# Shaping a nanobody against a ribonuclease P protein

The target is the protein component of ribonuclease P from Desulfobotulus. Its binding site is a largely helical surface, rich in both positive and negative charges, with a strand and loop alongside.

Target sequence: MQGFFTKGDRLRKRGAFVKLSKTGTKVHSRYFLALFSGNAFSRPRVGITASRKVGNAVKRNRIKRLVREYFRTCGKMQVTGCLDIHVIAKREVVDQTSDRIFSSLQDLFEKIERRSGDLSA

Starting nanobody: QVQLVESGGGLVQPGGSLRLSCAASGFLIRYADMTWVRQAPGKGPEWIAVIDVDGTITRTDSTKGRFTISRDNAKNTLYLQMTSLKPEDTALYYCAKLDTDTDEISYRGPGTQVTVSS

Predicted starting complex, target first:
């Protein structure tokens, strides 16, 4: 599933992101932090935050595009559960190559799957 | 599920050569920093070489250039080519995937035994 947020989703999703930050499980990779928890839907859902710390609008949009691309092609296959996942870019992601970003995302989604397996045992 | 399975070990005479293989599944080696580690009887683990996602290789000095790490991204397989083997190279050899954040081993295989003896 492609994890796109429309304008309406962005407004409706603010409360979900606050809830994840308070109650979700946290994992780290070199360039990203993720917060996640189980959802009541039939599929994983992904939101992405890239703050002004990661650069101007062009750089932030590139990071969001790469995270969405990774999720679509690899990341959704790494997670078996129905999870709400919030991916947050770290400052260190600035100007990194696509391969380095994907390497960090592979690690991130691997940790999500490992931790979700521990919780649902 | 992440899995690493080594093969290619065995008994070899001093001066011989071996190529170890590490088949990976559950992740793409092309997006991972990978390493070979050995553990000799009665000793702690000793890292041998790292290949990062850019293809940059870092080696330990202790093997004096006799061991070469490489990978085949299409086969999702890591290799260690060993030459001029010595009795002190006798050890369990395992491959490992490194965590991008901490550089610690996040997953390793069970290893393959290399025994160098006349």
């Amino acid at each position: 599933m492609q994890g796109f947020f429309t304008k309406g989703d962005r407004l409706r999703k603010r409360g979900a992101f606050v809830k994840l930050s308070k109650t979700g499980t946290k994992v780290h990779s070199r360039y990203f932090l993720a917060l996640f928890s189980g959802n009541a839907f039939s599929r994983p859902r992904v939101g992405i935050t890239a703050s002004r710390k990661v650069g101007n609008a062009v750089k932030r949009n590139r990071i969001k595009r790469l995270v969405r691309e990774y999720f679509r092609t690899c990341g959704k296959m790494q997670v078996t559960g129905c999870l709400d996942i919030h991916v947050i870019a770290k400052r260190e992601v600035v100007d990194q190559t696509s391969d380095r970003i994907f390497s960090s995302l592979q690690d991130l989604f691997e940790k999500i799957e490992r931790r979700s397996g521990d919780l649902s045992a | 599920q992440v899995q690493l399975v080594e093969s290619g070990g065995g008994l070899v005479q001093p001066g011989g050569s071996l190529r170890l293989s590490c088949a990976a599944s559950g992740f793409l080696i092309r997006y991972a920093d990978m390493t070979w580690v050995r553990q000799a009887p009665g000793k702690g683990p000793e890292w041998i070489a790292v290949i990062d996602v850019d293809g940059t290789i870092t080696r330990t000095d202790s093997t004096k250039g006799r061991f070469t790490i490489s990978r085949d991204n299409a086969k999702n397989t890591l290799y260690l080519q060993m030459t001029s083997l010595k009795p002190e190279d006798t050890a369990l050899y395992y491959c490992a995937k490194l965590d991008t954040d901490t550089d610690e081993i996040s997953y390793r295989g069970p290893g393959t035994q290399v025994t160098v003896s006349s």

Residues are numbered sequentially along each chain, not by an antibody scheme. The nanobody's binding loops, CDR1, CDR2 and CDR3, face the target's helical residues from D99 to K111, and CDR3 also meets target S29 and R30.

Every structure here is a computed model, and every outcome is a prediction rather than a measurement. Each step makes substitutions in the binder, starting from the best design so far, and only improvements are carried forward.

## Step 1: F27Y and Y31R

Problem: In CDR1, F27 rests against target Q106, while Y31 lies on target F102 and S103 and hydrogen-bonds to S103 through its backbone. What do F27Y and Y31R do together?

Solution: They are predicted to weaken binding, and the variant has no reliable pose. Arginine may suit the greasy target F102 poorly, but either substitution could be responsible.

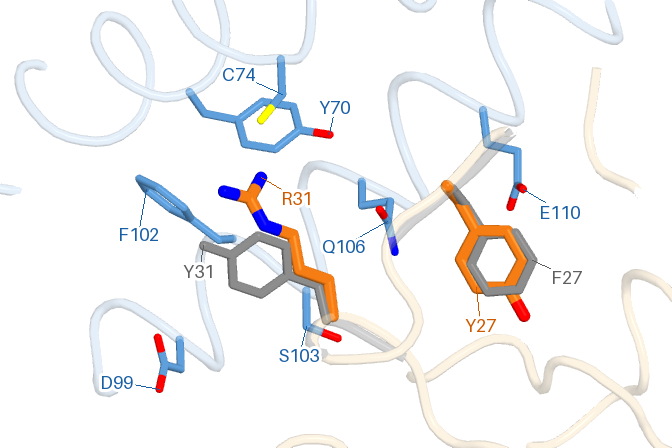
F27Y and Y31R on the earlier design's pose, with old side chains gray, new ones orange, and target residues, including F102, S103 and Q106, blue. Dashes in these pictures mark polar contacts in a single prediction; the text goes by what most predictions agree on, which may be fewer bonds.

## Step 2: Y31K and D54Y

Problem: Y31K replaces the CDR1 ring lying on target F102 and S103, and D54Y removes a CDR2 acid that forms a salt bridge with target R100. How does the pair fare?

Solution: By the model, this variant is less likely to bind, and its placement is uncertain. A positive charge at binder position 31 is again a suspect, though never tested alone.

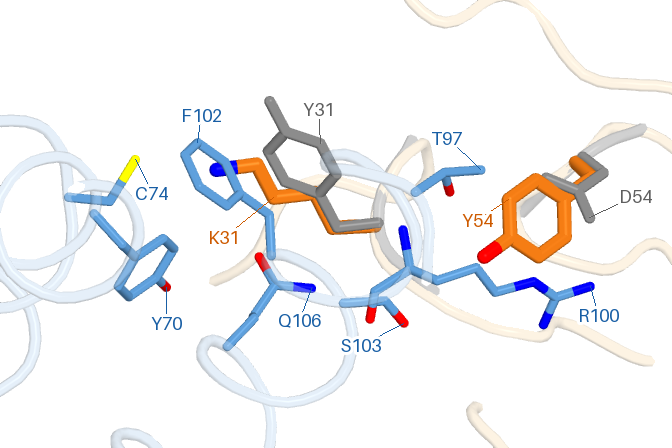
Y31K and D54Y on the earlier design's pose, near target R100, F102 and S103.

## Step 3: D54I

Problem: D54I alone swaps the acid paired with target R100 for a branched hydrocarbon. Does that charge matter?

Solution: Predicted binding is about the same, so the starting design stays. No dependable pose emerges, but the result suggests that this salt bridge is dispensable.

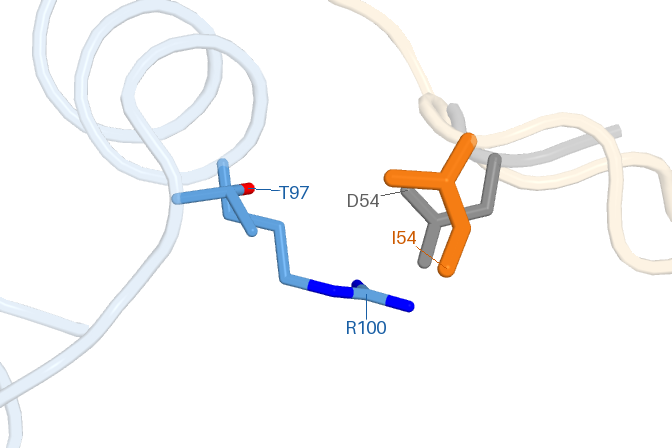
D54I beside target T97 and R100.

## Step 4: T100H

Problem: In CDR3, T100 nestles against target R30 and D107, making hydrogen bonds through its backbone and side chain. What follows from T100H?

Solution: The substitution is predicted to weaken binding. Histidine's contacts cannot be assigned, though its ring may be too large for the space that threonine fills.

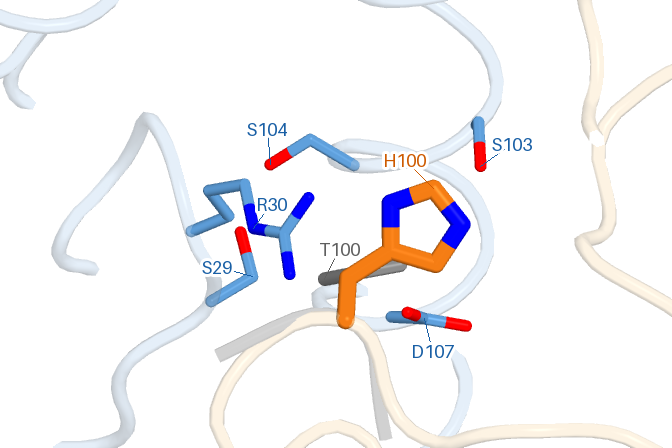
T100H near target R30, S104 and D107.

## Step 5: D33N and T100P

Problem: D33N neutralizes a CDR1 acid that only grazes target R100, while T100P replaces the threonine bonded to target R30 and D107. What is the net effect?

Solution: Predicted binding is essentially unchanged, and neither substitution is kept. N33 makes no lasting contact, and P100 leans on target D107 without the hydrogen bonds. Salt bridges from binder D52, K97 and D99 to target R100, D107 and K111, respectively, disappear, and binder D101 comes near the like-charged target D107. These contacts do not explain why the design holds level.

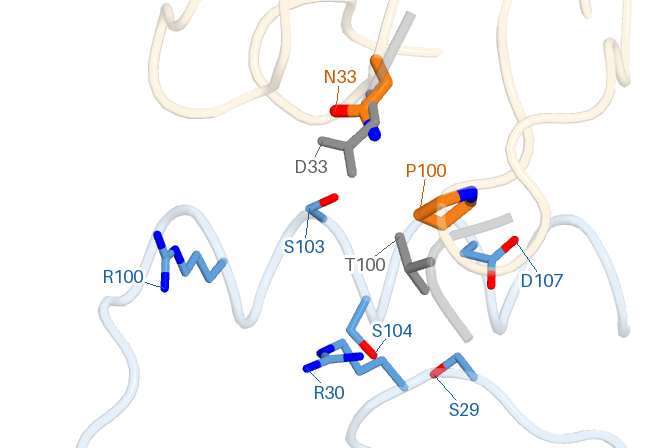
D33N and T100P with target R30, R100 and D107.

## Step 6: D101W

Problem: D101 in CDR3 touches S29 on the target's strand. What happens when D101W puts a large aromatic group there?

Solution: The design is less likely to bind, by the model, and finds no clear pose. Bulk may be the trouble, or the loss of an acid near several basic target residues.

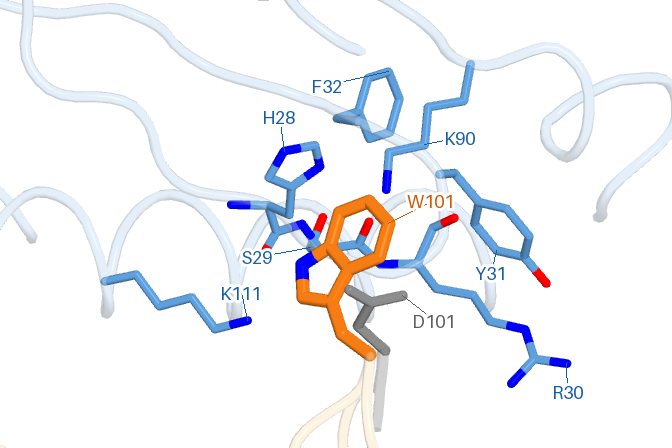
D101W on the earlier design's pose, near target H28, S29, R30 and K90.

## Step 7: K97S

Problem: K97 in CDR3 forms salt bridges with target D107 and E110. How does the small, polar replacement K97S compare?

Solution: Weaker binding is predicted. The new geometry is unresolved, but serine probably lacks both the reach and the charge to engage those acids.

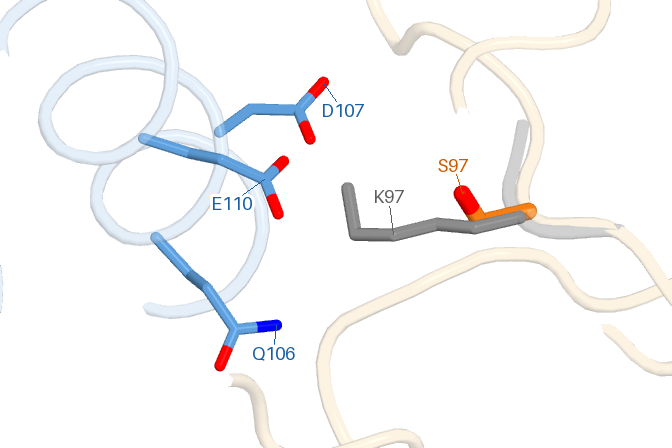
K97S on the earlier design's pose, facing target Q106, D107 and E110.

## Step 8: S106E

Problem: S106 in CDR3 has no consistent contact with the target. What does adding length and negative charge through S106E do?

Solution: It is predicted to weaken binding, with no trustworthy pose to show why. Repulsion from nearby target D107 and E110 is one possibility, and a changed loop shape is another.

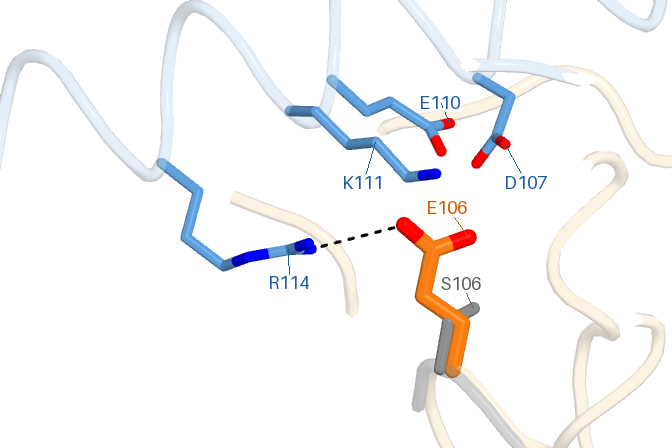
S106E near target D107, E110, K111 and R114.

## Step 9: K97Y

Problem: K97Y exchanges the lysine that bridges target D107 and E110 for a long aromatic side chain with a hydroxyl. How does that trade work out?

Solution: The model rates the variant less likely to bind and cannot place it firmly. Since small and large neutral replacements both lose ground, the positive charge is probably what counts.

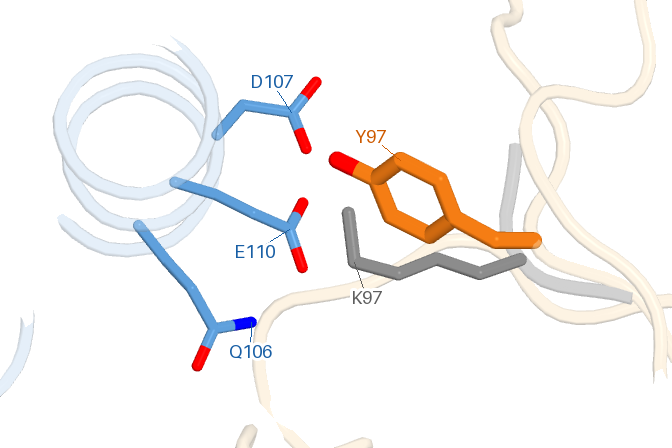
K97Y on the earlier design's pose, facing target Q106, D107 and E110.

## Step 10: L28P

Problem: L28 in CDR1 uses its backbone to hydrogen-bond with target Q106. What does L28P change?

Solution: Predicted binding weakens, and the pose is left in doubt. Proline has no backbone amide hydrogen and restricts the chain, so it may break that bond or bend the loop.

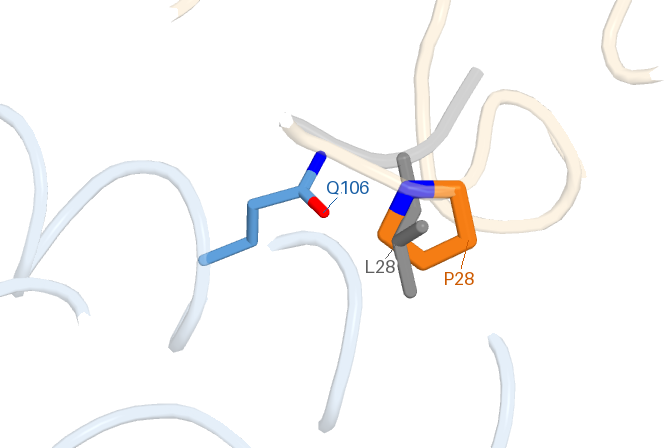
L28P beside target Q106.

## Step 11: R30Y and V53I

Problem: Binder R30 in CDR1 forms a salt bridge with target D99, and V53 in CDR2 sits against target R100. What comes of R30Y with V53I?

Solution: Binding becomes less likely, by the model, so the starting design remains the best design so far. Without a settled pose, the lost charge pair is a plausible cause, but crowding by isoleucine cannot be excluded.

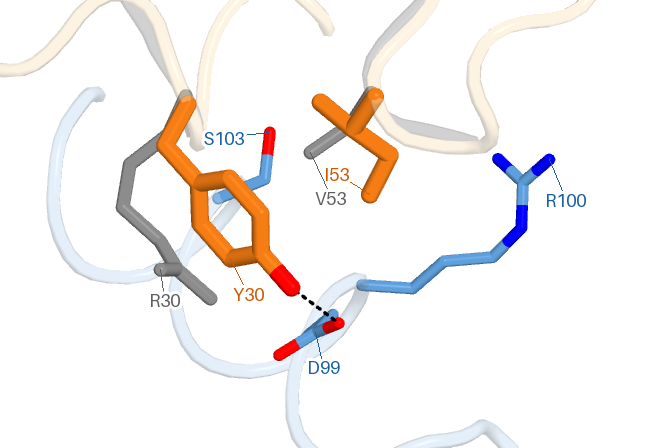
R30Y and V53I near target D99, R100 and S103.

## Step 12: D101E

Problem: D101E lengthens the CDR3 acid touching target S29 by one carbon. Does so small a change register?

Solution: It is predicted to strengthen binding and is carried forward. E101 still touches target S29 and adds a salt bridge with target K90, while binder Y107 settles against target R114. The extra length probably brings the charge within reach of the lysine.

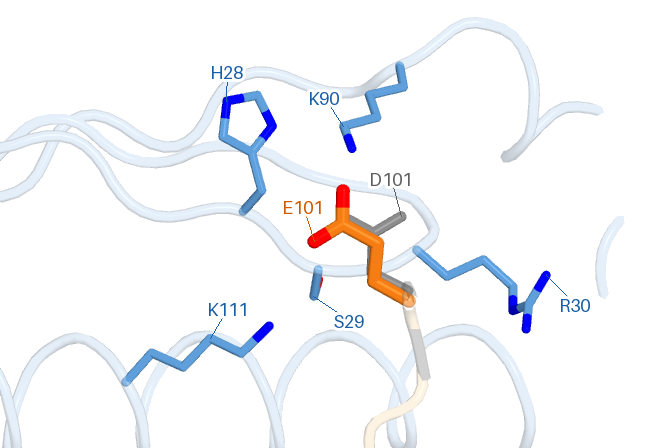
D101E with target H28, S29 and K90.

## Step 13: D99L and E101S

Problem: Binder D99 in CDR3 pairs with target K111 but sits near the like-charged target D107. Binder E101 meets target S29 and K90. What if D99L and E101S neutralize both acids?

Solution: The pair is predicted to weaken binding and is dropped. No pose is convincing, but losing the salt bridges may outweigh any relief from repulsion. Each substitution's share is unknown.

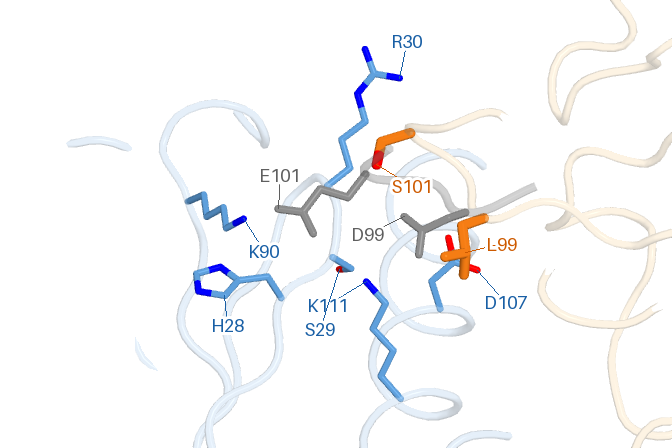
D99L and E101S near target K90, D107 and K111.

## Step 14: T100H

Problem: With E101 in place, binder T100 still hydrogen-bonds to target R30 and D107. How does T100H behave in this setting?

Solution: Once more the variant is less likely to bind, by the model, and its contacts are undetermined. Compact proline is tolerated here, at least alongside D33N, so size may matter more than the lost hydrogen bonds.

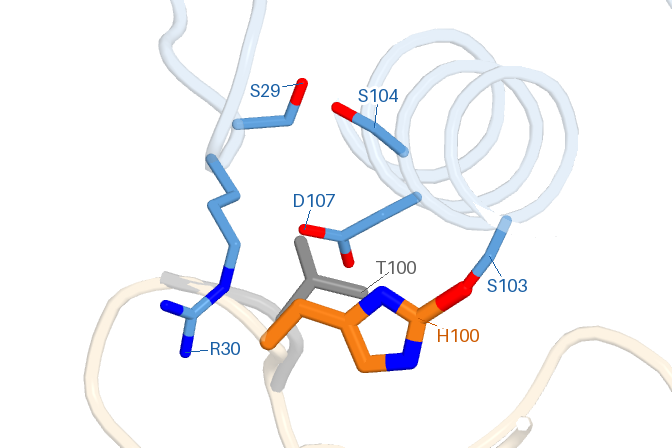
T100H among target S29, R30 and D107.

## Step 15: Y31L and D54E

Problem: Binder Y31 now lies against target D99, F102 and S103, and binder D54 pairs with target R100. What results from combining Y31L and D54E?

Solution: Stronger binding is predicted, and both join the best design so far. L31 no longer touches target D99 but keeps the packing on F102 and S103 and the backbone bond to S103. E54 retains the bridge to target R100, while binder Y107 loses contact with target R114. Leucine may fit more neatly, or glutamate may reach more comfortably, but the two effects cannot be separated.

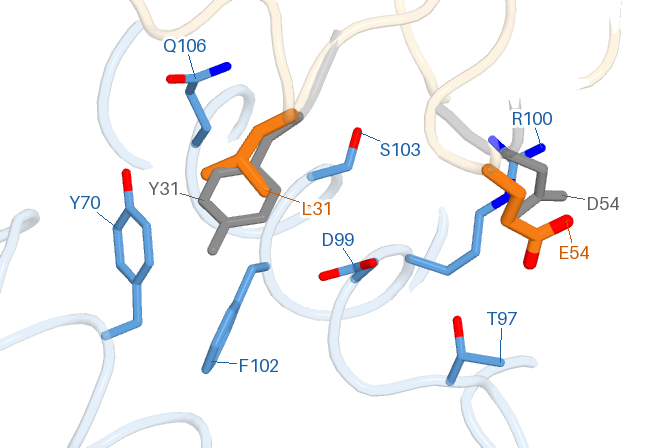
Y31L and D54E with target D99, R100, F102 and S103.

## Step 16: E101R

Problem: Binder E101 rests on target H28 and S29 and pairs with target K90. What does reversing its charge through E101R do?

Solution: It is predicted to weaken binding greatly, so E101 stays. The variant has no credible pose, but arginine presumably turns attraction to target K90 into repulsion.

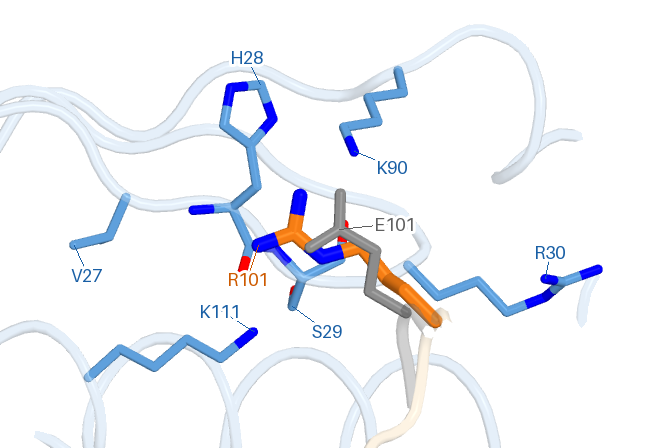
E101R on the earlier design's pose, near target H28, S29 and K90.

## Step 17: D52R

Problem: D52 in CDR2 presses against target R100 and forms a salt bridge with it. What does reversing this charge through D52R do?

Solution: The design is more likely to bind, by the model, and D52R is kept. R52 only brushes target R100, while binder V53 regains its packing against that residue. The contacts do not readily explain the gain, though binder D33 and E54, which pair with target R100 in this design, may make another acid unnecessary.

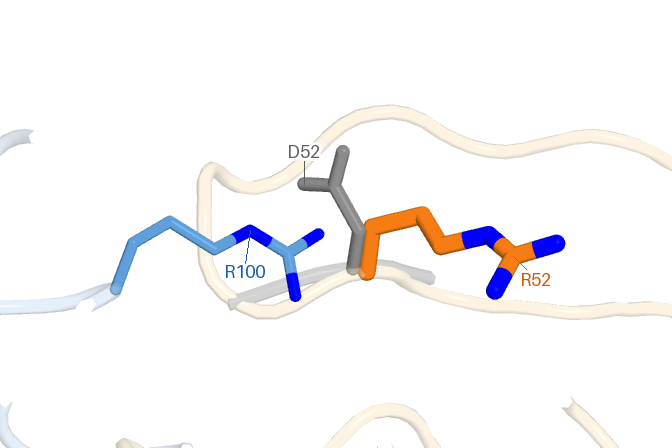
D52R beside target R100.

## The resulting design

The best design overall carries Y31L, D52R, D54E and D101E. It is predicted to bind far more strongly than the starting nanobody, with moderate confidence in the modelled interface.

Final sequence: QVQLVESGGGLVQPGGSLRLSCAASGFLIRLADMTWVRQAPGKGPEWIAVIRVEGTITRTDSTKGRFTISRDNAKNTLYLQMTSLKPEDTALYYCAKLDTETDEISYRGPGTQVTVSS

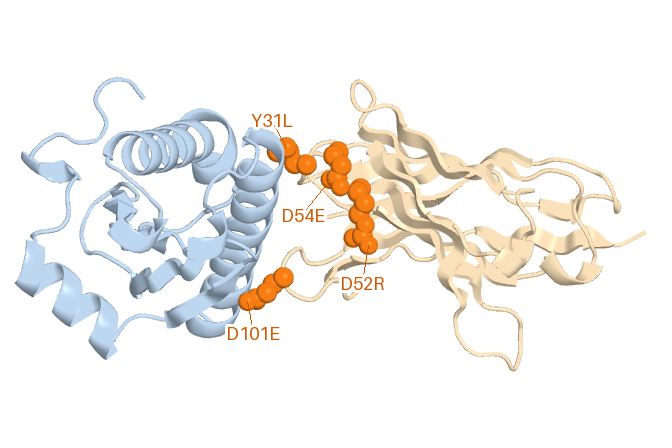
The whole final complex, with the target pale blue, the binder pale orange, and Y31L, D52R, D54E and D101E as orange spheres.

## What this target wants from a binder

In CDR3, the predictions favor matched charges with enough reach: lysine at 97 for target D107 and E110, and glutamate at 101 for target K90. Aspartate at binder 99 pairs with target K111, although its value is not isolated. Binder position 100 appears to suit a compact residue such as threonine against target D107.

In CDR1, they favor a backbone at 28 that can hydrogen-bond to target Q106. Paired substitutions also point, less firmly, to arginine at 30 for target D99 and an uncharged, hydrophobic residue such as leucine at 31 for target F102 and S103. Around target R100, the favored arrangement has binder D33, V53 and E54 in contact and arginine at 52, so not every modelled salt bridge is worth preserving.

The predictions argue against neutralizing binder K97, and against histidine at 100, proline at 28, glutamate at 106, and tryptophan or especially arginine at 101. A positive charge at 31 is probably also best avoided.